# Mutating a nanobody against a Roseicyclus peptidase inhibitor

The target is a peptidase inhibitor I78 family protein from Roseicyclus, possibly a single domain of it. The site combines short helical stretches with neighbouring loops, and the binder is a 126-residue nanobody.

Target sequence: MRPMIALALALLPACVQAQSDDACGAAGFQGLIGQTGQIARLLELAQPARVIGPGDMVTMDYRPDRINFEIDDHDRIAVVRCG

Starting nanobody: QVQLVESGGGLVQAGGSLRLSCAVSGRTSSVNPVGWFRQAPGKEREFVAGIARRSGKTYVADSAKGRFTISRDNAKNSVYLQMDSLKPEDTALYYCAAFAVPPSPLTGGLVAIPYWGQGTQVTVSS

All structures and outcomes here are computed, and none comes from an assay. Numbering runs sequentially along each chain rather than following an antibody scheme. Every mutation is in the binder, and each candidate is built on and compared with the running best, initially the starting nanobody.

## CDR3 and the flanks of CDR1 and CDR2

The first candidate has Phe99→Leu and Val111→Arg. Predicted binding is essentially unaffected. In CDR3, Phe99 covers target Leu32, Gln35 and Ile39, while the smaller leucine keeps only Leu32. Arg111 lies closer against target Gly28 than valine does, which may compensate.

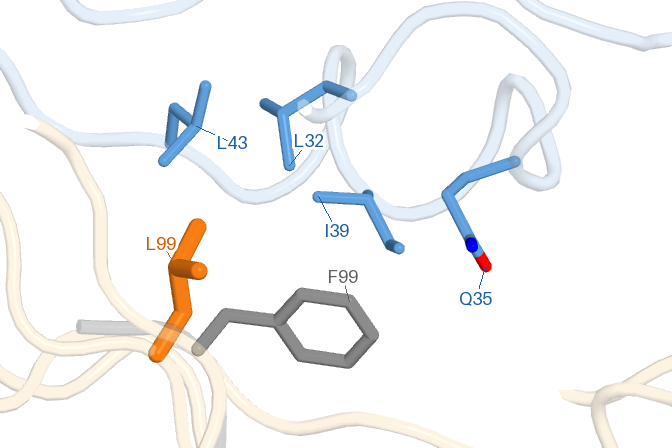
Phe99→Leu by target Leu32, Gln35, Ile39 and Leu43, with the old side chain gray, the new one orange and target residues blue. Each close-up shows one of several predicted models, with close polar atoms joined by dashes; the text goes by what most predictions agree on, which may be fewer bonds.

For Val34→Leu in CDR1 and Thr58→Ser in CDR2, the predicted effect is favorable. Position 34 has no steady target contact, and either residue at 58 only grazes target Leu42, so the contacts don't explain the gain. Both mutations enter the running best.

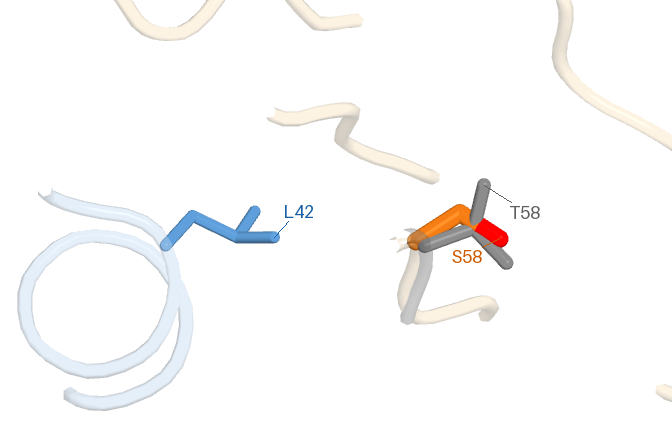
Thr58→Ser beside target Leu42.

If the binder acquires Phe99→Leu and Pro105→Tyr, the complex is expected to be less stable. Leu99 gives up target Gln35 and Ile39 while reaching Leu43. Tyr105 loses the proline's seat on target Cys24 and Gln47, and binder Pro102 leaves target Phe29. Since Leu99 is tolerated in the earlier pairing, tyrosine is the likelier culprit, though that is unproven.

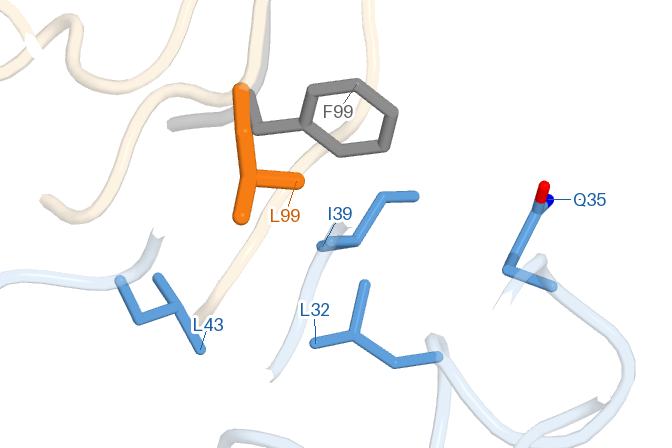
Phe99→Leu among target Leu32, Gln35, Ile39 and Leu43.

## CDR2 and the surface around target Leu42 and Glu44

Next come Arg53→Trp and Ile113→Thr. Modelled binding is diminished. Both residues at 53 only brush target Glu44, and position 113 in CDR3 stays off the target, so the contacts offer no explanation.

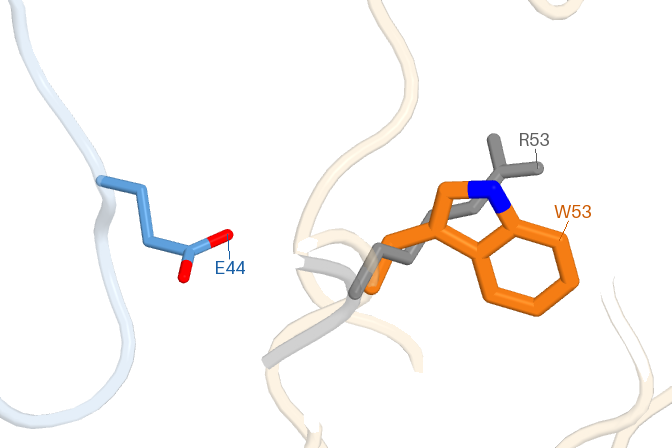
Arg53→Trp near target Glu44.

With Arg54→Leu and Pro102→Tyr, the predicted effect is strongly unfavorable. Leucine keeps a backbone hydrogen bond to target Glu44 but cannot supply arginine's salt bridge or side-chain hydrogen bond. Tyr102 leaves target Gly28 and Phe29, and binder Pro105 loses its packing too. Weakening CDR2 and CDR3 together may account for the size of the drop.

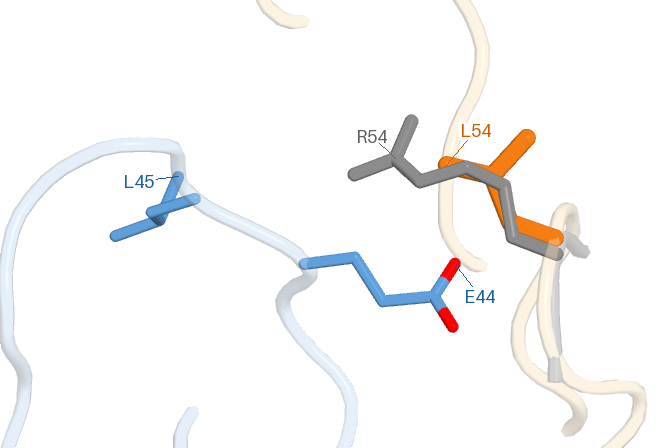
Arg54→Leu beside target Glu44 and Leu45.

Give the binder Gly50→Leu, Ser55→Asp and Lys57→Arg, and the modelled complex is less stable. Leu50 adds packing on target Gln38 and Ile39, and Arg57 bonds to the backbone of target Arg41. However, Asp55 replaces serine's side-chain hydrogen bond to target Glu44 with a nearby negative charge. That repulsion plausibly outweighs the additions.

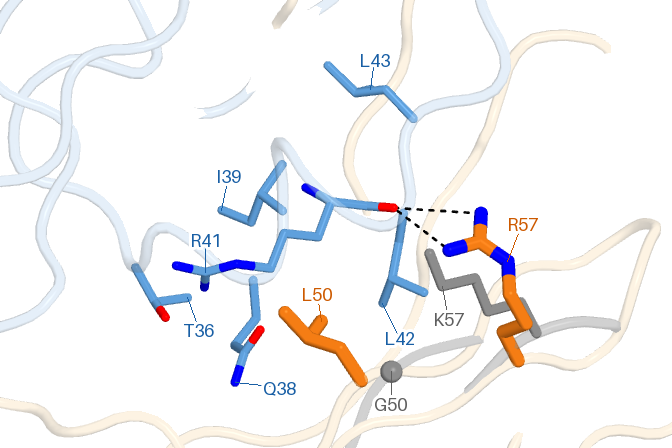
Lys57→Arg and Gly50→Leu by target Gln38, Ile39, Arg41 and Leu42.

Here Pro33→Phe, Gly50→Leu and Val111→Tyr are examined. Predicted binding is greatly diminished. No reliable bound arrangement emerges, so the new contacts are unknown. Pro33 sits against target Ile39 and Leu42, Gly50 near Leu42, and Val111 on Gly28. Enlarging all three may overcrowd the interface.

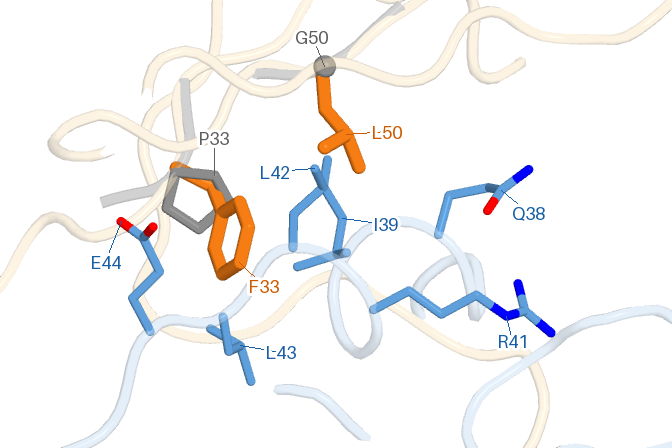
Pro33→Phe and Gly50→Leu laid onto the earlier design's pose, by target Gln38, Ile39, Leu42 and Leu43.

## CDR1, the base of CDR3 and nearby CDR2

For Ser30→Gly, Pro33→Val and Pro114→Ile, the computed effect on binding is favorable. Gly30 stays off the target, like the serine. Val33 trades target Ile39 for Leu43 while keeping Leu42, and binder Asn32 shifts its hydrogen bond from the side chain of target Glu44 to its backbone. Ile114 rests on target Leu32 and Gln35, where proline only skims Gln35. Better nonpolar coverage is a reasonable explanation, and all three join the running best.

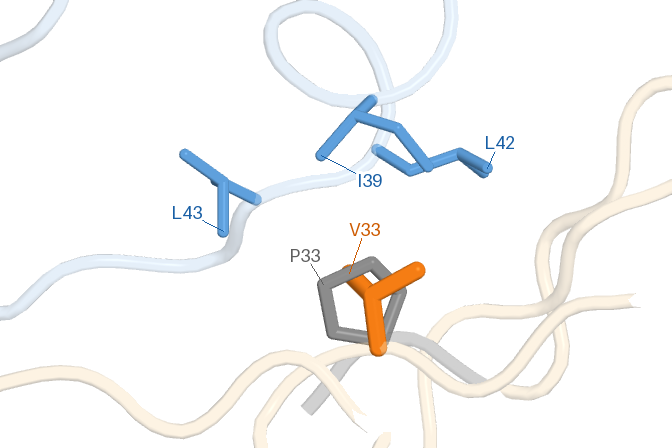
Pro33→Val by target Ile39, Leu42 and Leu43.

Assuming the binder takes Asn32→His and Ile114→His, the complex is predicted to be less stable. His32 loses asparagine's packing on target Leu43 and its bond to the Glu44 backbone. His114 no longer covers target Leu32. The polar rings seem a poorer fit, though their effects can't be separated.

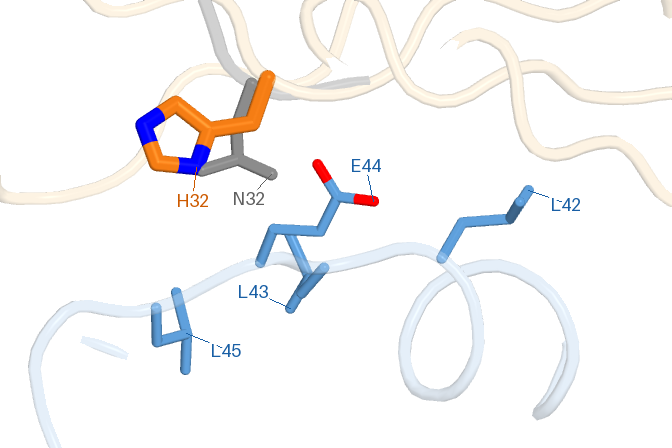
Asn32→His beside target Leu43, Glu44 and Leu45.

The next candidate carries Gly50→Leu, Ala52→Val and Ser104→Leu. Expected binding is about the same. Leu50 reaches target Gln38, Ile39 and Leu42, and Val52 adds Leu42, but binder Tyr59 loses target Arg41 and Leu42. The extra bulk apparently swaps one contact for another. Position 104 remains at the fringe of target Ala46.

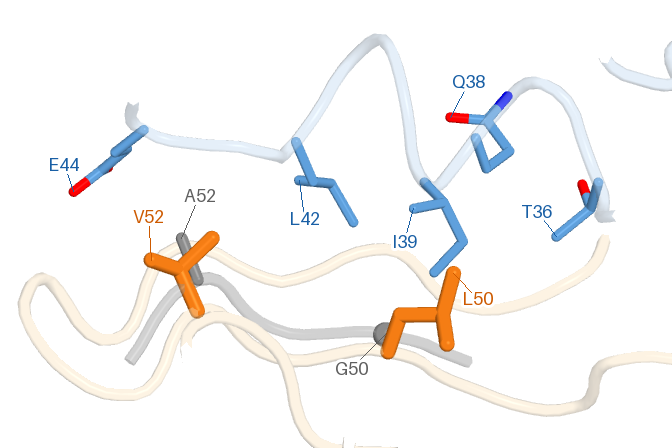
Gly50→Leu and Ala52→Val by target Gln38, Ile39, Leu42 and Glu44.

## The periphery and the CDR3 loop

With Leu34→Phe, Arg53→Trp and Ile113→Thr, the predicted effect is neutral. None of these positions holds a steady target contact before or after. The last two mutations are unfavorable as a pair earlier, so their cost seems to depend on the surrounding sequence.

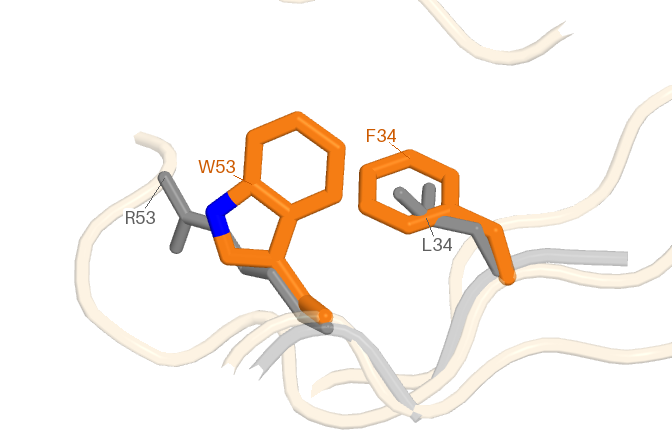
Leu34→Phe and Arg53→Trp, with no target residue close enough to draw.

If the binder gains Pro102→Ile, Ser104→Gly and Ile114→Val, the modelled complex is about as stable as before. Ile102 leaves target Phe29, Gly104 leaves Ala46, and the shorter Val114 only grazes Gln35. Binder Pro105 also disengages, while binder Ala112 picks up target Phe29. The contacts don't show why so much lost packing is tolerated.

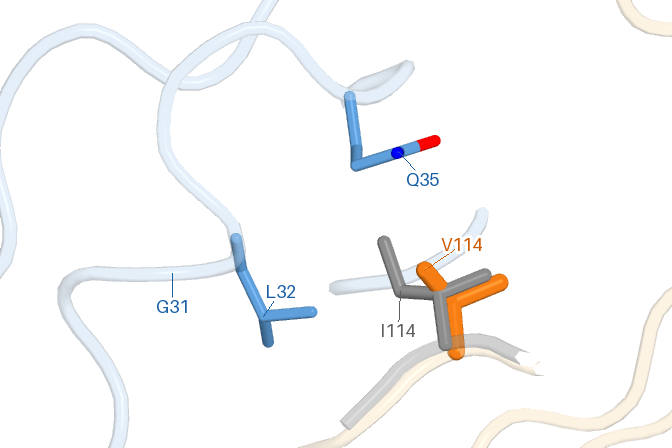
Ile114→Val by target Gly31, Leu32 and Gln35.

Now consider Leu34→Phe, Gly109→Arg and Ile113→Thr. Predicted binding is largely unaffected. All three positions remain clear of the target, so the added charge at 109 in CDR3 finds no partner there.

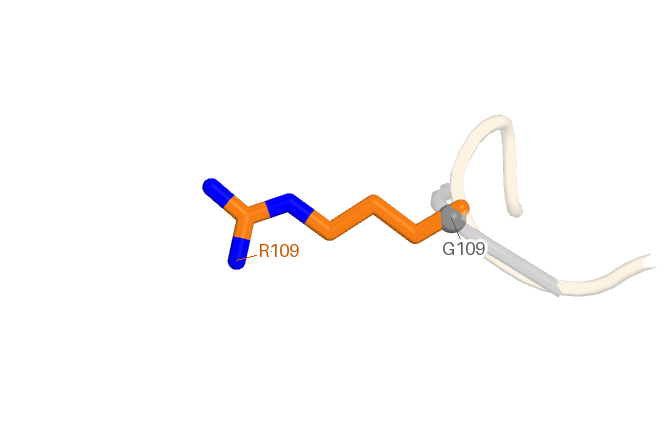
Gly109→Arg, with no target residue near enough to show.

For Arg54→Lys and Ala112→Phe, the computed effect is unfavorable. Position 54 now only brushes target Glu44 with either side chain. Phe112 keeps the backbone hydrogen bond with target Gly28 and adds Phe29, but binder Phe99 loses target Gln35 and binder Ile114 loses target Leu32. The ring may be displacing its neighbours.

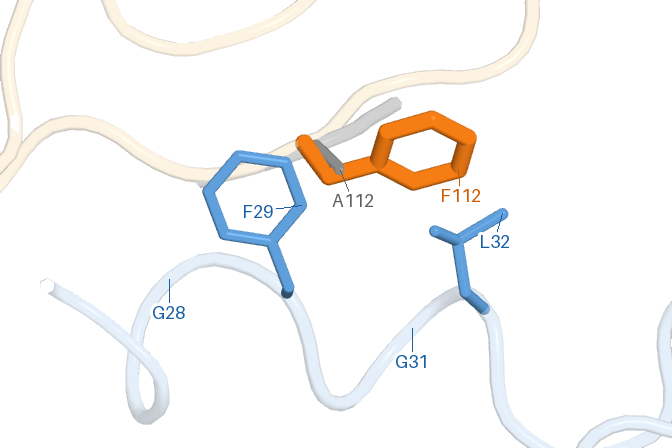
Ala112→Phe by target Gly28, Phe29, Gly31 and Leu32.

## The contacts around target Leu42 and the Cys24 edge

Suppose the binder reverts through Val33→Pro, Ser58→Thr and Ile114→Pro: the complex is predicted to be less stable. Pro33 returns from target Leu43 to Ile39, binder Asn32 loses target Leu43 and the Glu44 backbone, and Pro114 uncovers target Leu32. Thr58, like serine, just skims target Leu42.

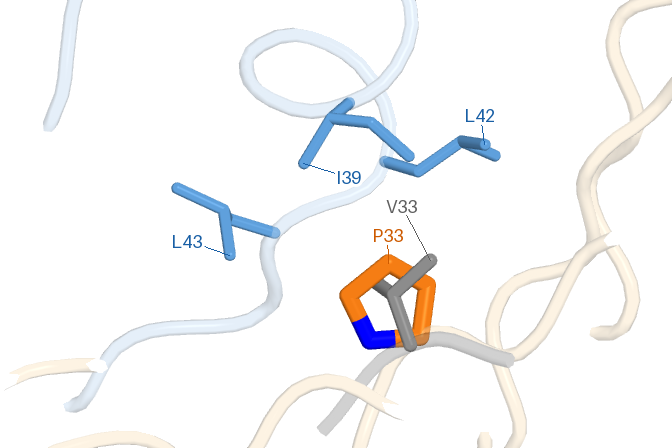
Val33→Pro next to target Ile39, Leu42 and Leu43.

Here Val33→Pro and Ser58→Thr are examined alone. Modelled binding is diminished. The same CDR1 contacts disappear, although binder Asn32 and Arg54 regain other hydrogen bonds to target Glu44. Keeping Ile114 is therefore not enough. The contacts point toward position 33, but 58 changes too.

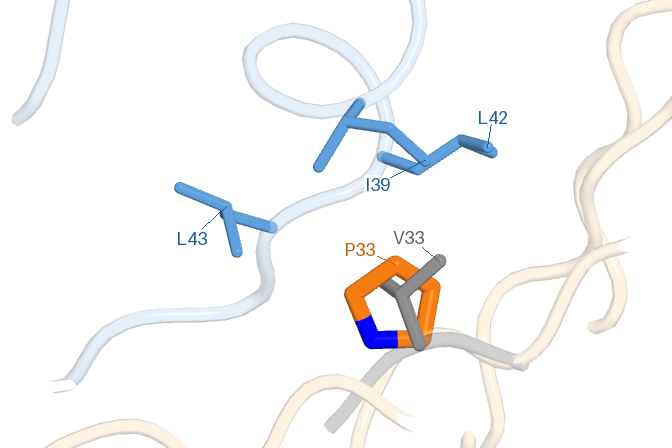
Val33→Pro with target Ile39, Leu42 and Leu43.

With Ala52→Ser and Ala100→Val, the predicted effect is neutral. Ser52 stays against target Glu44 and adds a hydrogen bond to the target Leu42 backbone, perhaps only repaying the cost of taking its hydroxyl out of water. Position 100 in CDR3 remains out of contact.

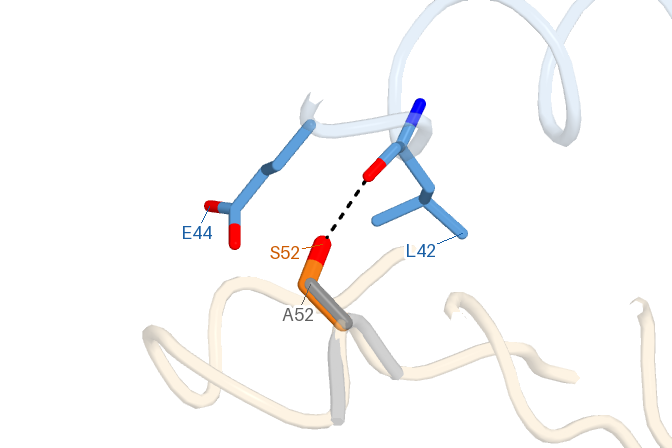
Ala52→Ser beside target Leu42 and Glu44.

Assuming the binder acquires Ala52→Ser, Pro105→Arg and Gly109→Arg, the complex is expected to be about as stable. Ser52 makes the same bond, and Arg109 stays off the target. Unlike tyrosine, the flexible Arg105 preserves packing on target Cys24 and Gln47. It also reaches target Asp65 and bonds to the Ala23 backbone, without an overall gain.

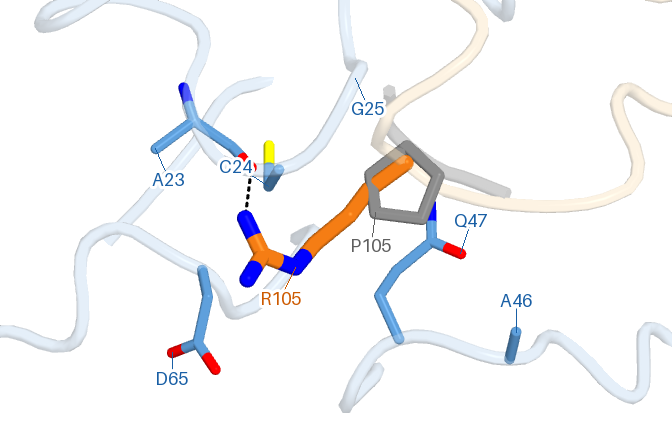
Pro105→Arg by target Ala23, Cys24, Gln47 and Asp65.

## The whole interface

The best design overall carries Ser30→Gly, Pro33→Val, Val34→Leu, Thr58→Ser and Pro114→Ile. It is predicted to bind far better than the start, with a confidently modelled interface.

Final sequence: QVQLVESGGGLVQAGGSLRLSCAVSGRTSGVNVLGWFRQAPGKEREFVAGIARRSGKSYVADSAKGRFTISRDNAKNSVYLQMDSLKPEDTALYYCAAFAVPPSPLTGGLVAIIYWGQGTQVTVSS

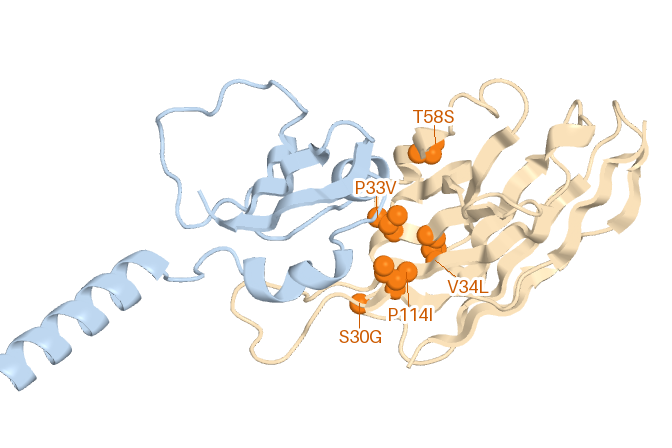
The final complex, target pale blue and binder pale orange, with side chains that differ from the start as orange spheres.

The predictions favor well-fitted nonpolar side chains over the target's hydrophobic surface. In the binder, that means Val33 on target Leu42 and Leu43, Ile114 on Leu32 and Gln35, Phe99 on Gln35 and Ile39, and Val101 and Pro102 on Phe29. Binder Phe37, Phe47 and Tyr59 supply aromatic cover around target Thr36, Gln38 and Leu42.

The preferred polar contacts come from compact, uncharged residues: binder Asn32 and Ser55 bond to target Glu44, and the backbone of binder Ala112 bonds to target Gly28. The nanobody's own framework Glu44 also forms a salt bridge with target Arg76.

The models argue against a negative charge at binder position 55, histidines at 32 and 114, and aromatic rings at 33, 102, 105, 111 or 112, although each appears only alongside other mutations. Extra contacts alone do not ensure better predicted binding, especially when they come at a neighbour's expense.